# Case Study: A Nanobody Against a Streptomyces Immunity Protein

The target is a contact-dependent growth inhibition system immunity protein from Streptomyces, possibly one domain of it; such proteins protect a cell from the toxins its own kind delivers on contact. The binder is a nanobody of 122 residues. Every structure and outcome described here was computed, and none was measured.

Target sequence: MRVPLGELSAADLRTLLSRQVALPYVLPFAVRLLIEEPLLDACFYEGDLLLAAVNAPASAWALLPEPGARLRAVITTLPEAMVAGLTRGAAEDLARFVARPEMLR

Starting nanobody: QVQLQESGGGLVQAGGSLRLSCAASGRTDSIIYVGWFRQAPGKEREFVAAVRMRSGKTYNADSVKGRFTISRDNAKNTVSLQMNSLKPEDTAVYYCAANARGVSSPDFFHYWGQGTQVTVSS

Modelled complex:
């Protein structure tokens, strides 16, 4: 890899998230980008980084309560029509991420 | 540091049209999305439409799809909402809102205009 470890691109983060590599280290960096641009097109389509992040295992997010809370706050204010413009299933994935922990058992 | 000013509201008969404009000033290069919301008396503020400024991609609430068209003019830092086939149910205060880089906020839209009244008579 030609990119220094401290200079991961949004596309690099999306790739690491989809492969579930180093999630405790990758997720905080992804959240930092997503708080500012939640619908960022990292490499494939608008919202691809967001969806990769929210589909990370609940066990990884459990280690990161503060970053998770910040991302949930931004997601809850996204208009449904803008979420509907994303990939099929995006609204369900986002709703699952925002849902209370008891729904996840 | 973005300021938004709406214009173009007014009274119109059902079936008529209006064009709202939103002028942005300040750090306009930081704006990613501009959107329109509306609020009728006694109701929650609801999303109407938005545009991503860089790409021109648009989003519309189902209730206005096919009747309202949002468009941007990046040269003038303005966004317009063309409202056709207006119904009494469209009566509301319409707000322009923006999402911009470098704002730490839990809200997706964090800059707001003062609103412009649209009244659709039957």
């Amino acid at each position: 890899m030609r990119v220094p470890l401290g200079e991961l691109s949004a596309a690099d983060l999306r790739t690491l998230l989809s492969r579930q590599v180093a999630l405790p280290y990758v997720l905080p960096f992804a959240v930092r980008l997503l708080i500012e641009e939640p619908l960022l097109d990292a490499c494939f389509y608008e919202g691809d980084l967001l969806l990769a992040a929210v589909n990370a295992p609940a066990s990884a997010w459990a280690l990161l309560p503060e970053p998770g809370a910040r991302l949930r706050a931004v997601i809850t204010t996204l208009p449904e029509a803008m979420v509907a413009g994303l990939t099929r299933g995006a609204a369900e994935d986002l709703a699952r991420f925002v849902a209370r922990p008891e729904m996840l058992r | 540091q973005v300021q938004l000013q709406e214009s173009g509201g007014g009274l119109v008969q059902a079936g008529g049209s209006l064009r709202l404009s939103c002028a942005a000033s300040g750090r306009t290069d930081s704006i990613i999305y501009v959107g329109w919301f509306r609020q009728a008396p006694g109701k929650e503020r609801e999303f109407v439409a938005a545009v991503r400024m860089r790409s021109g991609k648009t989003y519309n609430a189902d209730s206005v799809k096919g009747r309202f068209t949002i468009s941007r003019d990046n040269a003038k830092n303005t966004v317009s909402l063309q409202m056709n086939s207006l119904k009494p149910e469209d009566t509301a205060v319409y707000y322009c809102a923006a999402n911009a880089r470098g704002v730490s906020s839990p809200d997706f839209f964090h800059y707001w205009g003062q609103g412009t009244q649209v009244t659709v008579s039957s």

Residues are numbered sequentially along each chain, not by an antibody scheme. The target site joined helical residues, among them E36, A73, V74 and M82, to loop residues such as E37, P38, L39, E46, L78 and P79. It offered two kinds of surface: an acidic one at E36, E37 and E46, and a greasy one centred on M82. In the starting model, the binder's R52 and K57 (CDR2) formed salt bridges with E46, and R101 (CDR3) formed one with E37. Binder residues Y33, F47, A50, Y59, F108 and F109 gathered around M82. Each variant below was built on the running best, which changed only when a variant was predicted to improve on it.

1. The first variant carried Y59F, R101K and F109I. In CDR2, Y59 hydrogen-bonded to target E46 and lay against M82; in CDR3, R101 paired with E37, and F109 touched P79 and M82. The variant was seemingly no different as a binder, by prediction, and the running best stayed as it was. F59 kept M82 but lost E46, K101 kept only a packing contact with E37, and I109 had no lasting contact, while F108 gained P79. A plausible reading is that lysine preserved the positive charge near E37 and that the greasy contacts left at M82 absorbed the other losses.

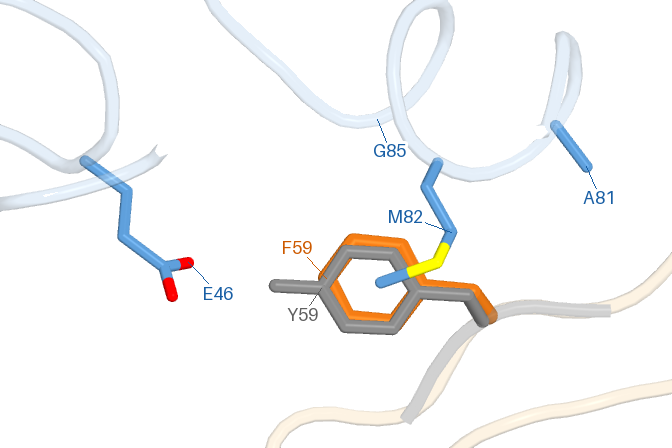
Close-up of Y59F near target residues E46, A81, M82 and G85, with the old side chain in gray, the new one in orange and the target in blue. These views use one predicted model apiece and draw its polar contacts as dashes; the text goes by what most predictions agree on, which may be fewer bonds.

2. The next variant combined K57T, Y59F and F109L. K57, in CDR2, held a salt bridge with E46 and a hydrogen bond to the backbone of G85; Y59 and F109 had the contacts already described. The verdict was destabilizing for binding, as predicted, and the variant was set aside. T57 and L109 made no steady contact, and F59 kept only M82, although F37 and F108 both gained P79. The loss of a positive charge opposite E46 probably contributed, but the three mutations were not separated.

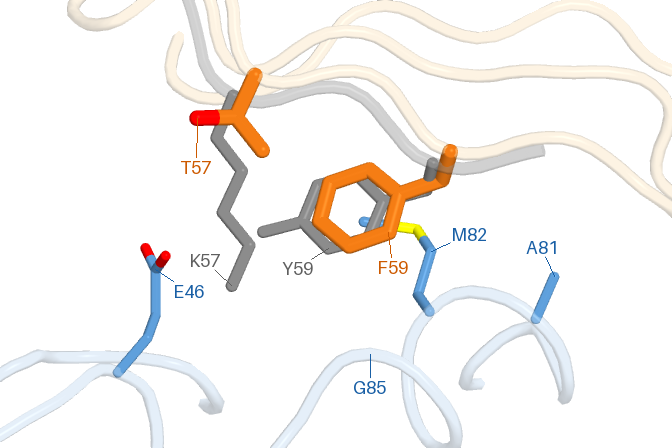
Close-up of Y59F and K57T near target residues E46, A81, M82 and G85.

3. R52F was tested alone. R52, in CDR2, formed a salt bridge with the target's E46. Relative to the running best, the mutation was predicted to make the interaction weaker, and it was not carried forward. F52 came only marginally within reach of E46. Phenylalanine has no charge with which to answer a glutamate, which likely accounts for the loss.

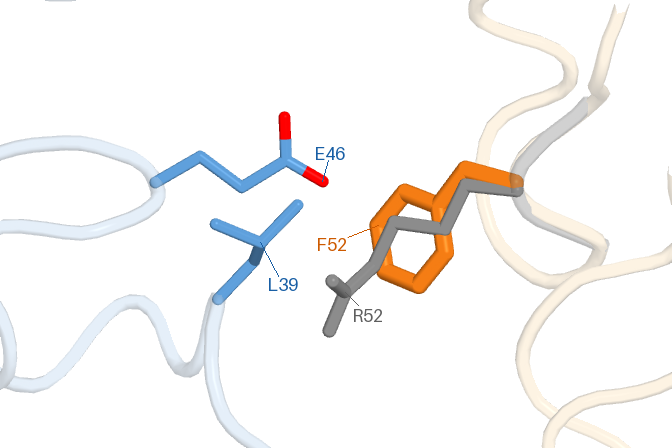
Close-up of R52F near target residues L39 and E46.

4. This variant joined Y59R, R101N and P106I. Y59 bridged E46 and M82, R101 paired with E37, and P106, in CDR3, sat near A73, V74 and T77 without a firm contact. The interface was predicted to be far less stable, and the running best was retained. The model gave no reliable placement for the new side chains, so contacts cannot say which mutation did the harm. One candidate is R101N, which gave up the positive charge facing E37.

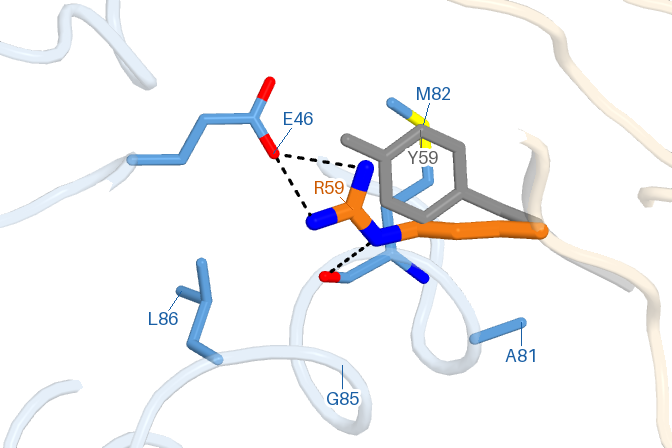
Close-up of Y59R near target residues E46, A81, M82, G85 and L86.

5. N99Q was a single mutation in CDR3, where N99 lay close to target E36 but hardly engaged it. Engineered into the running best, it was predicted to tighten binding, and it became the new running best. The side chain of Q99 hydrogen-bonded to the backbone of E36, and Y59 gained contact with G85. Glutamine carries the same amide as asparagine on a longer side chain, and that extra reach probably made the bond possible.

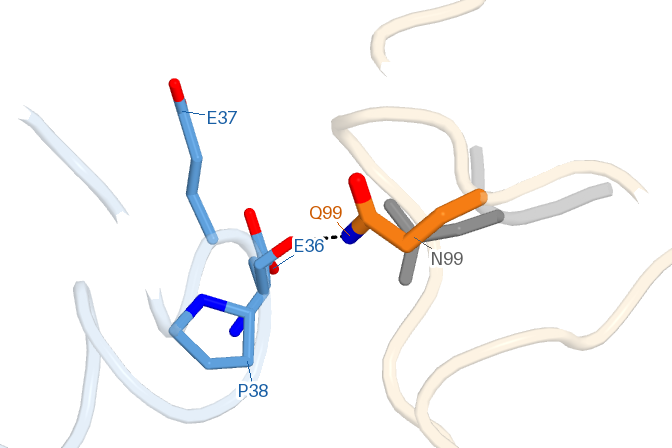
Close-up of N99Q near target residues E36, E37 and P38.

6. The variant carried Y33I, A50T and F109D. Y33, in CDR1, lay against L39 and M82 and hydrogen-bonded to E46; A50, in CDR2, touched M82; F109 touched P79 and M82. It was seemingly a much weaker binder in the prediction, and was dropped. No trustworthy pose emerged, so the new contacts are unknown. A charged aspartate at a greasy spot beside P79 and M82 is one likely problem, though the other two mutations may share the blame.

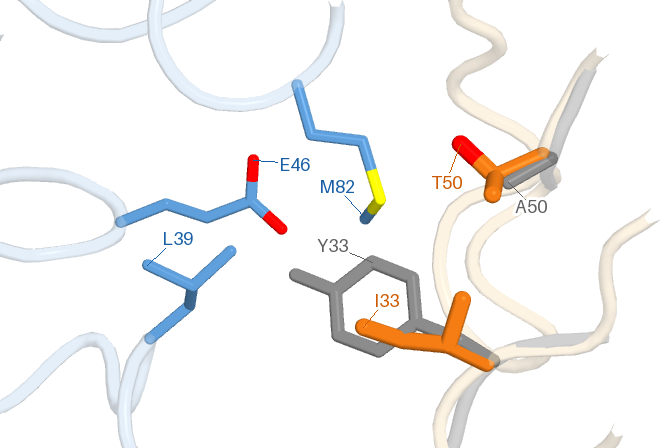
Close-up of Y33I and A50T, laid onto the earlier design's pose, near target residues L39, E46 and M82.

7. Here R52Q, Y59D and R101Y were made together. R52 held its salt bridge with E46, Y59 touched E46, M82 and G85, and R101 now sat only loosely near E36 and E37. The predicted verdict was strongly destabilizing for binding, and the running best did not change. Again the model could not settle on a pose. The set removed two positive charges and added a negative one near E46, a poor match for an acidic surface, though the contribution of each mutation is unresolved.

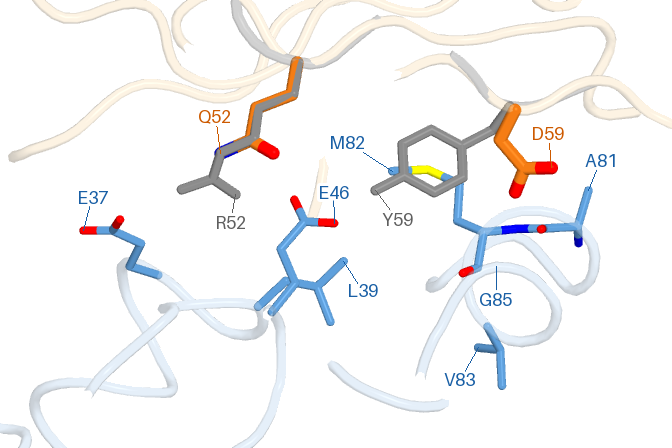
Close-up of R52Q and Y59D, laid onto the earlier design's pose, near target residues E37, L39, E46, A81, M82, V83 and G85.

8. The mutations were R52N, S104R and F108L. R52 paired with E46; S104, in CDR3, lay near I35 and R70 without gripping either; F108 packed on P38, L39, L78 and M82, and its backbone hydrogen-bonded to T77. Relative to the running best, the interaction was predicted to be weaker, and the variant was rejected. N52 kept a hydrogen bond to E46, but L108 lost L39 and the bond to T77, and the contacts of K57 with E46 and F109 with P79 also disappeared. P106 gained a backbone bond to T77. R104 placed a positive charge near the target's own R70, a probable source of repulsion within the set.

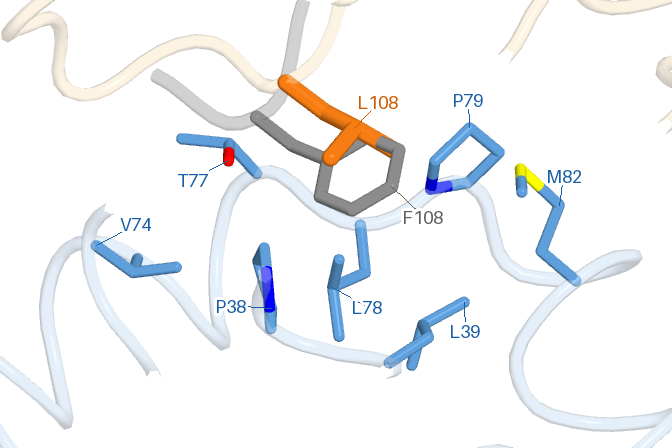
Close-up of F108L near target residues P38, L39, V74, T77, L78, P79 and M82.

9. This variant carried I32E, Y33S and A50W. I32, in CDR1, packed on E37, while Y33 and A50 met the target around M82, with Y33 also bonded to E46. The interface was predicted to be far less stable, and nothing was carried forward. No dependable pose was obtained. E32 would have set a negative charge toward the acidic E37, which probably hurt, but the mutations cannot be told apart.

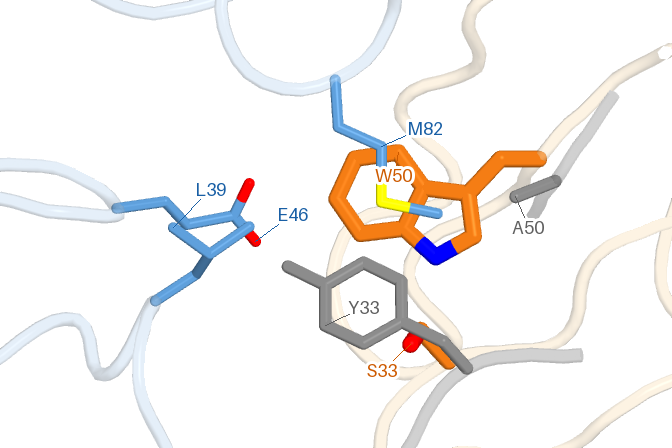
Close-up of Y33S and A50W near target residues L39, E46 and M82.

10. Three CDR3 residues changed at once: A100P, G102P and S105D. A100 and G102 lay near E36, and S105 near I35 and V74, all without firm contact. The trio was predicted to loosen binding greatly, and the running best stood. P102 packed on E36, R52 gained a salt bridge with E37, and P106 gained a backbone bond to T77, so the contacts do not explain the fall. Proline does restrict a backbone, and two of them may have strained the loop.

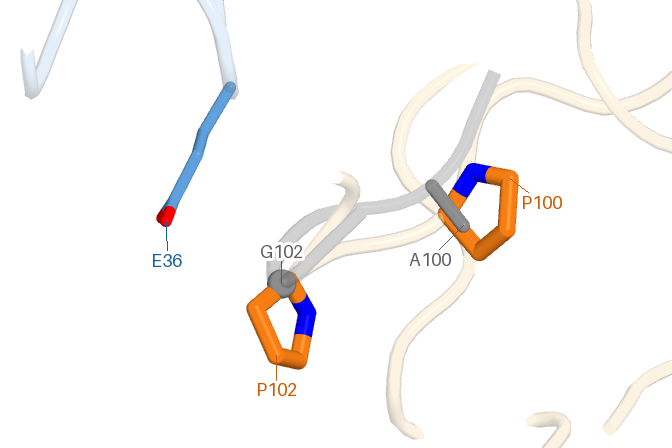
Close-up of G102P and A100P near target residue E36.

11. The variant combined Y59F, S105G and P106W. Y59 touched E46, M82 and G85, whereas S105 and P106 merely lay close to the helix bearing A73 and V74. It was seemingly a stronger binder, by prediction, and became the running best. F59 kept only M82, and G105 still made no firm contact. W106 packed on A69, R70 and A73 and formed a backbone-to-backbone hydrogen bond with V74, while D107 reached T77. The broad aromatic surface of tryptophan is the likeliest source of the gain, though no variant isolated it.

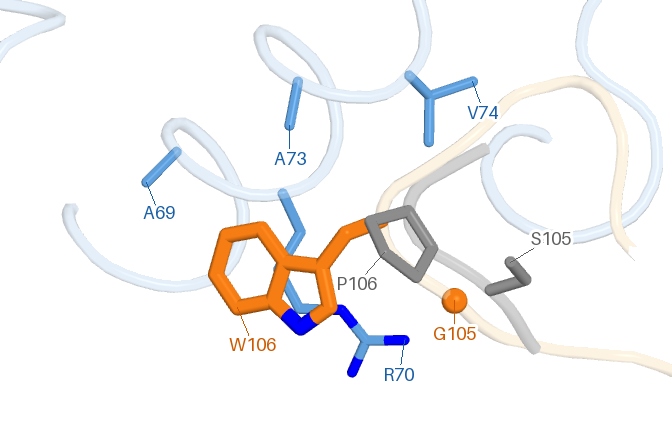
Close-up of P106W and S105G near target residues A69, R70, A73 and V74.

12. Next came K57R, F59I and F108L. K57 paired with E46, F59 packed on M82, and F108 filled the greasy patch from P38 to M82 while bonding to T77. The predicted verdict was heavily destabilizing for binding, and the running best was kept. R57 preserved the salt bridge and I59 even added A81, but L108 lost L39 and T77. Elsewhere R101 lost E37, and W106 lost A69 and its bond to V74. Swapping two aromatic rings for smaller aliphatic groups may have loosened the packing.

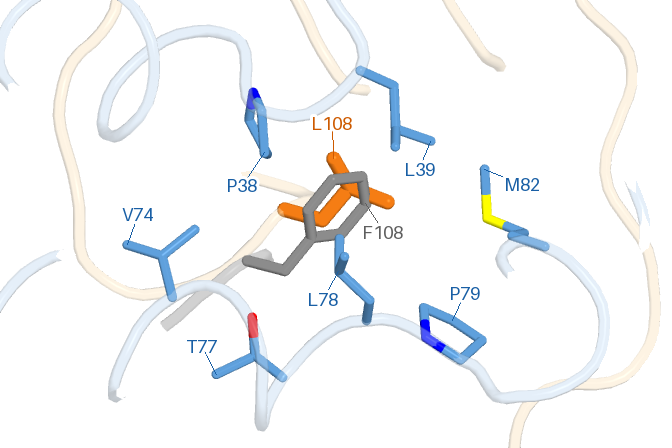
Close-up of F108L near target residues P38, L39, V74, T77, L78, P79 and M82.

13. S104D, W106Y and F108L followed. S104 sat near I35, E36 and R70 without firm contact, W106 covered A69, R70 and A73, and F108 held its greasy patch and T77. Relative to the running best, the interaction was predicted to be much weaker, and the variant was discarded. D104 found no steady partner. Y106 kept A73 and gained a backbone bond to T77, but lost A69, R70 and V74; L108 lost L39, and D107 lost T77. Tyrosine's smaller ring covers less surface than tryptophan's, a probable part of the cost.

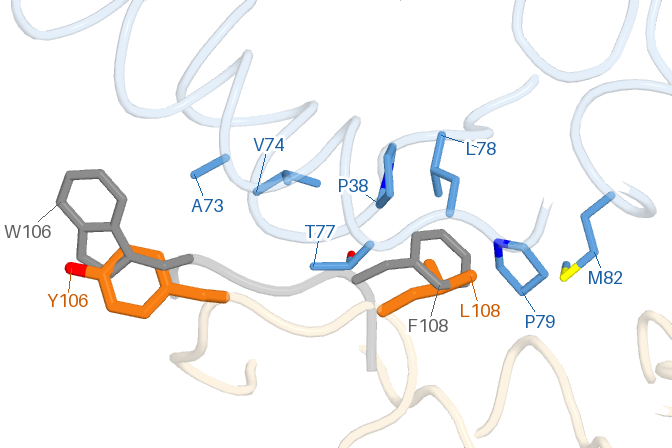
Close-up of F108L and W106Y near target residues P38, A73, V74, T77, L78, P79 and M82.

14. This variant held Y33L, F59L and V103T. Y33 joined L39, M82 and E46, F59 packed on M82, and V103, in CDR3, lay near I35 and E36. The interface was predicted to be far less stable, and the running best remained. The model produced no pose worth reading in detail. Leucine at 33 cannot hydrogen-bond to E46 through its side chain, which may be one reason among three mutations.

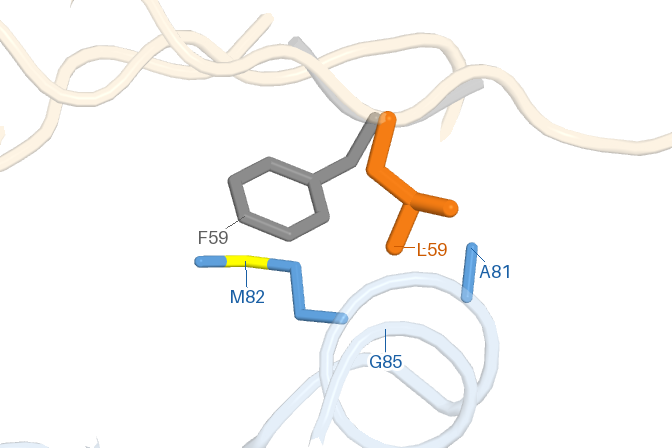
Close-up of F59L, laid onto the earlier design's pose, near target residues A81, M82 and G85.

15. I32N was tested alone; I32 packed on the target's E37. Engineered into the running best, it was predicted to preserve binding, and it was not adopted. N32 still packed on E37, and its side chain added a hydrogen bond to the backbone of E36. R52 gained a salt bridge with E37 as R101 lost its own, and F59 gained G85. The exchange of one salt bridge for another probably left little net change.

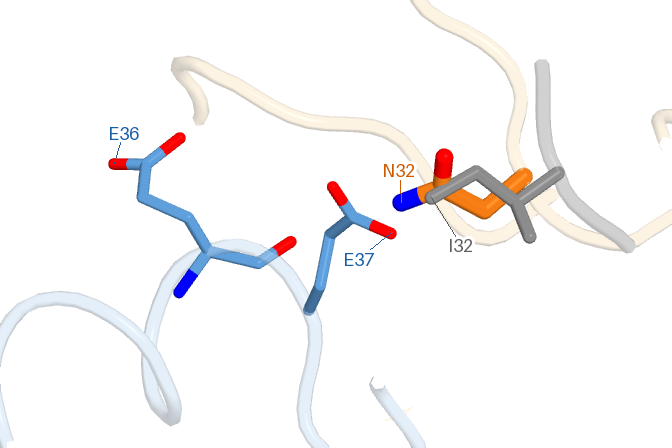
Close-up of I32N near target residues E36 and E37.

16. I32N returned, joined by K57R and G105N. I32 packed on E37, K57 paired with E46, and G105 lay near I35, R70 and V74. The variant was seemingly a stronger binder in the prediction, and it replaced the running best. N32 made the same contacts as before, and R57 kept E46 while its side chain added a hydrogen bond to the backbone of G85. N105 was only near R70. R52 again took over the salt bridge with E37, R101 moved to E36, and F59 gained G85. Since I32N alone had changed little, the gain probably needed K57R, G105N or the combination; arginine's extra hydrogen-bonding capacity is a reasonable explanation.

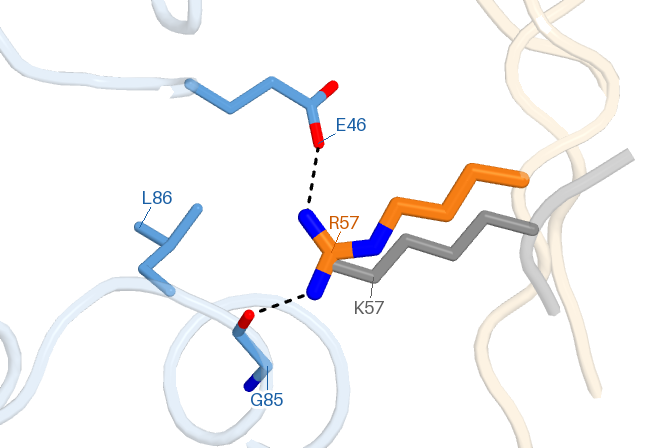
Close-up of K57R near target residues E46, G85 and L86.

17. R101L was a single mutation in CDR3, where R101 packed on the target's E36. The predicted verdict was strongly destabilizing for binding, and the running best was unchanged. L101 packed on E37 instead, while N32 lost both E36 and E37, and F59 lost G85. Removing a positive charge from an acidic surface likely explains much of this.

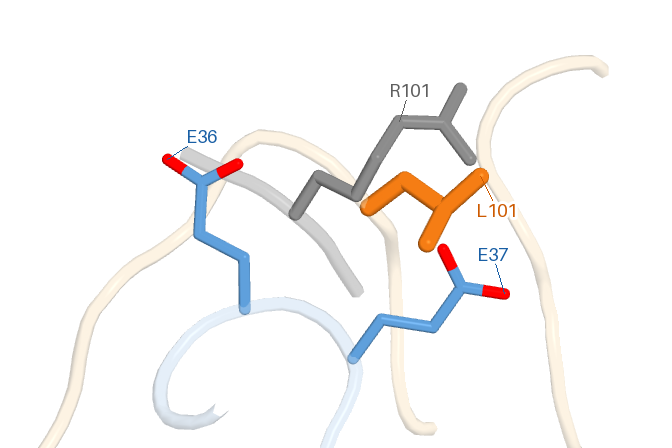
Close-up of R101L near target residues E36 and E37.

The overall best was therefore the variant with I32N, K57R and G105N, built upon the earlier N99Q, Y59F and P106W. It was predicted to bind far more strongly than the starting nanobody.

Final nanobody: QVQLQESGGGLVQAGGSLRLSCAASGRTDSINYVGWFRQAPGKEREFVAAVRMRSGRTFNADSVKGRFTISRDNAKNTVSLQMNSLKPEDTAVYYCAAQARGVSNWDFFHYWGQGTQVTVSS

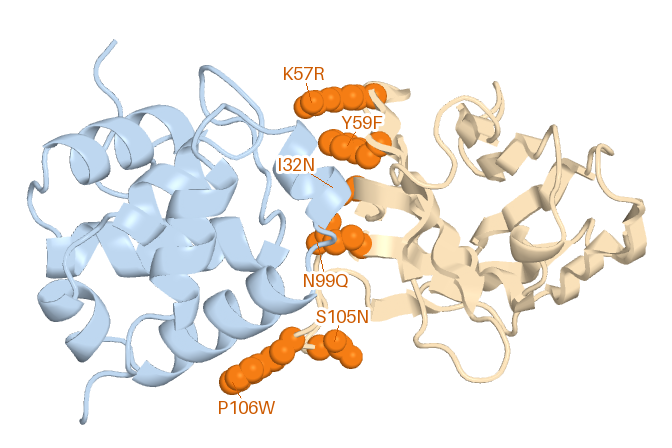
The whole final complex, with the target in pale blue, the binder in pale orange and the side chains that differ from the start as orange spheres.

What this target wants, according to the predictions, is positive charge against its acids and aromatic bulk against its greasy surface. Binder position 52 favors arginine, which in the final model paired with both E37 and E46; phenylalanine alone was worse there. Position 101 also favors arginine: leucine alone was far worse, while lysine was tolerated within a set. At 57 a positive charge facing E46 seems best, with arginine present in the final design, although it also appeared in one failed combination.

Around M82, the predictions favor keeping Y33 and F108. Every set that replaced either one fared worse, though neither was tested alone. Position 59 accepted phenylalanine in place of tyrosine, while arginine, aspartate, isoleucine and leucine appeared only in losing sets. Position 109 tolerated isoleucine in one set, but aspartate there is a poor bet.

Along the helix of A69, R70, A73 and V74, a large aromatic residue at 106 is favored, tryptophan above all. Near the backbone of E36, glutamine at 99 stands on firm ground as a lone improvement; asparagine at 32 is compatible but brought little by itself. The things to avoid are negative charge facing E37 or E46, positive charge beside R70, and clustered prolines in CDR3, each a caution drawn from combined mutations rather than a settled rule.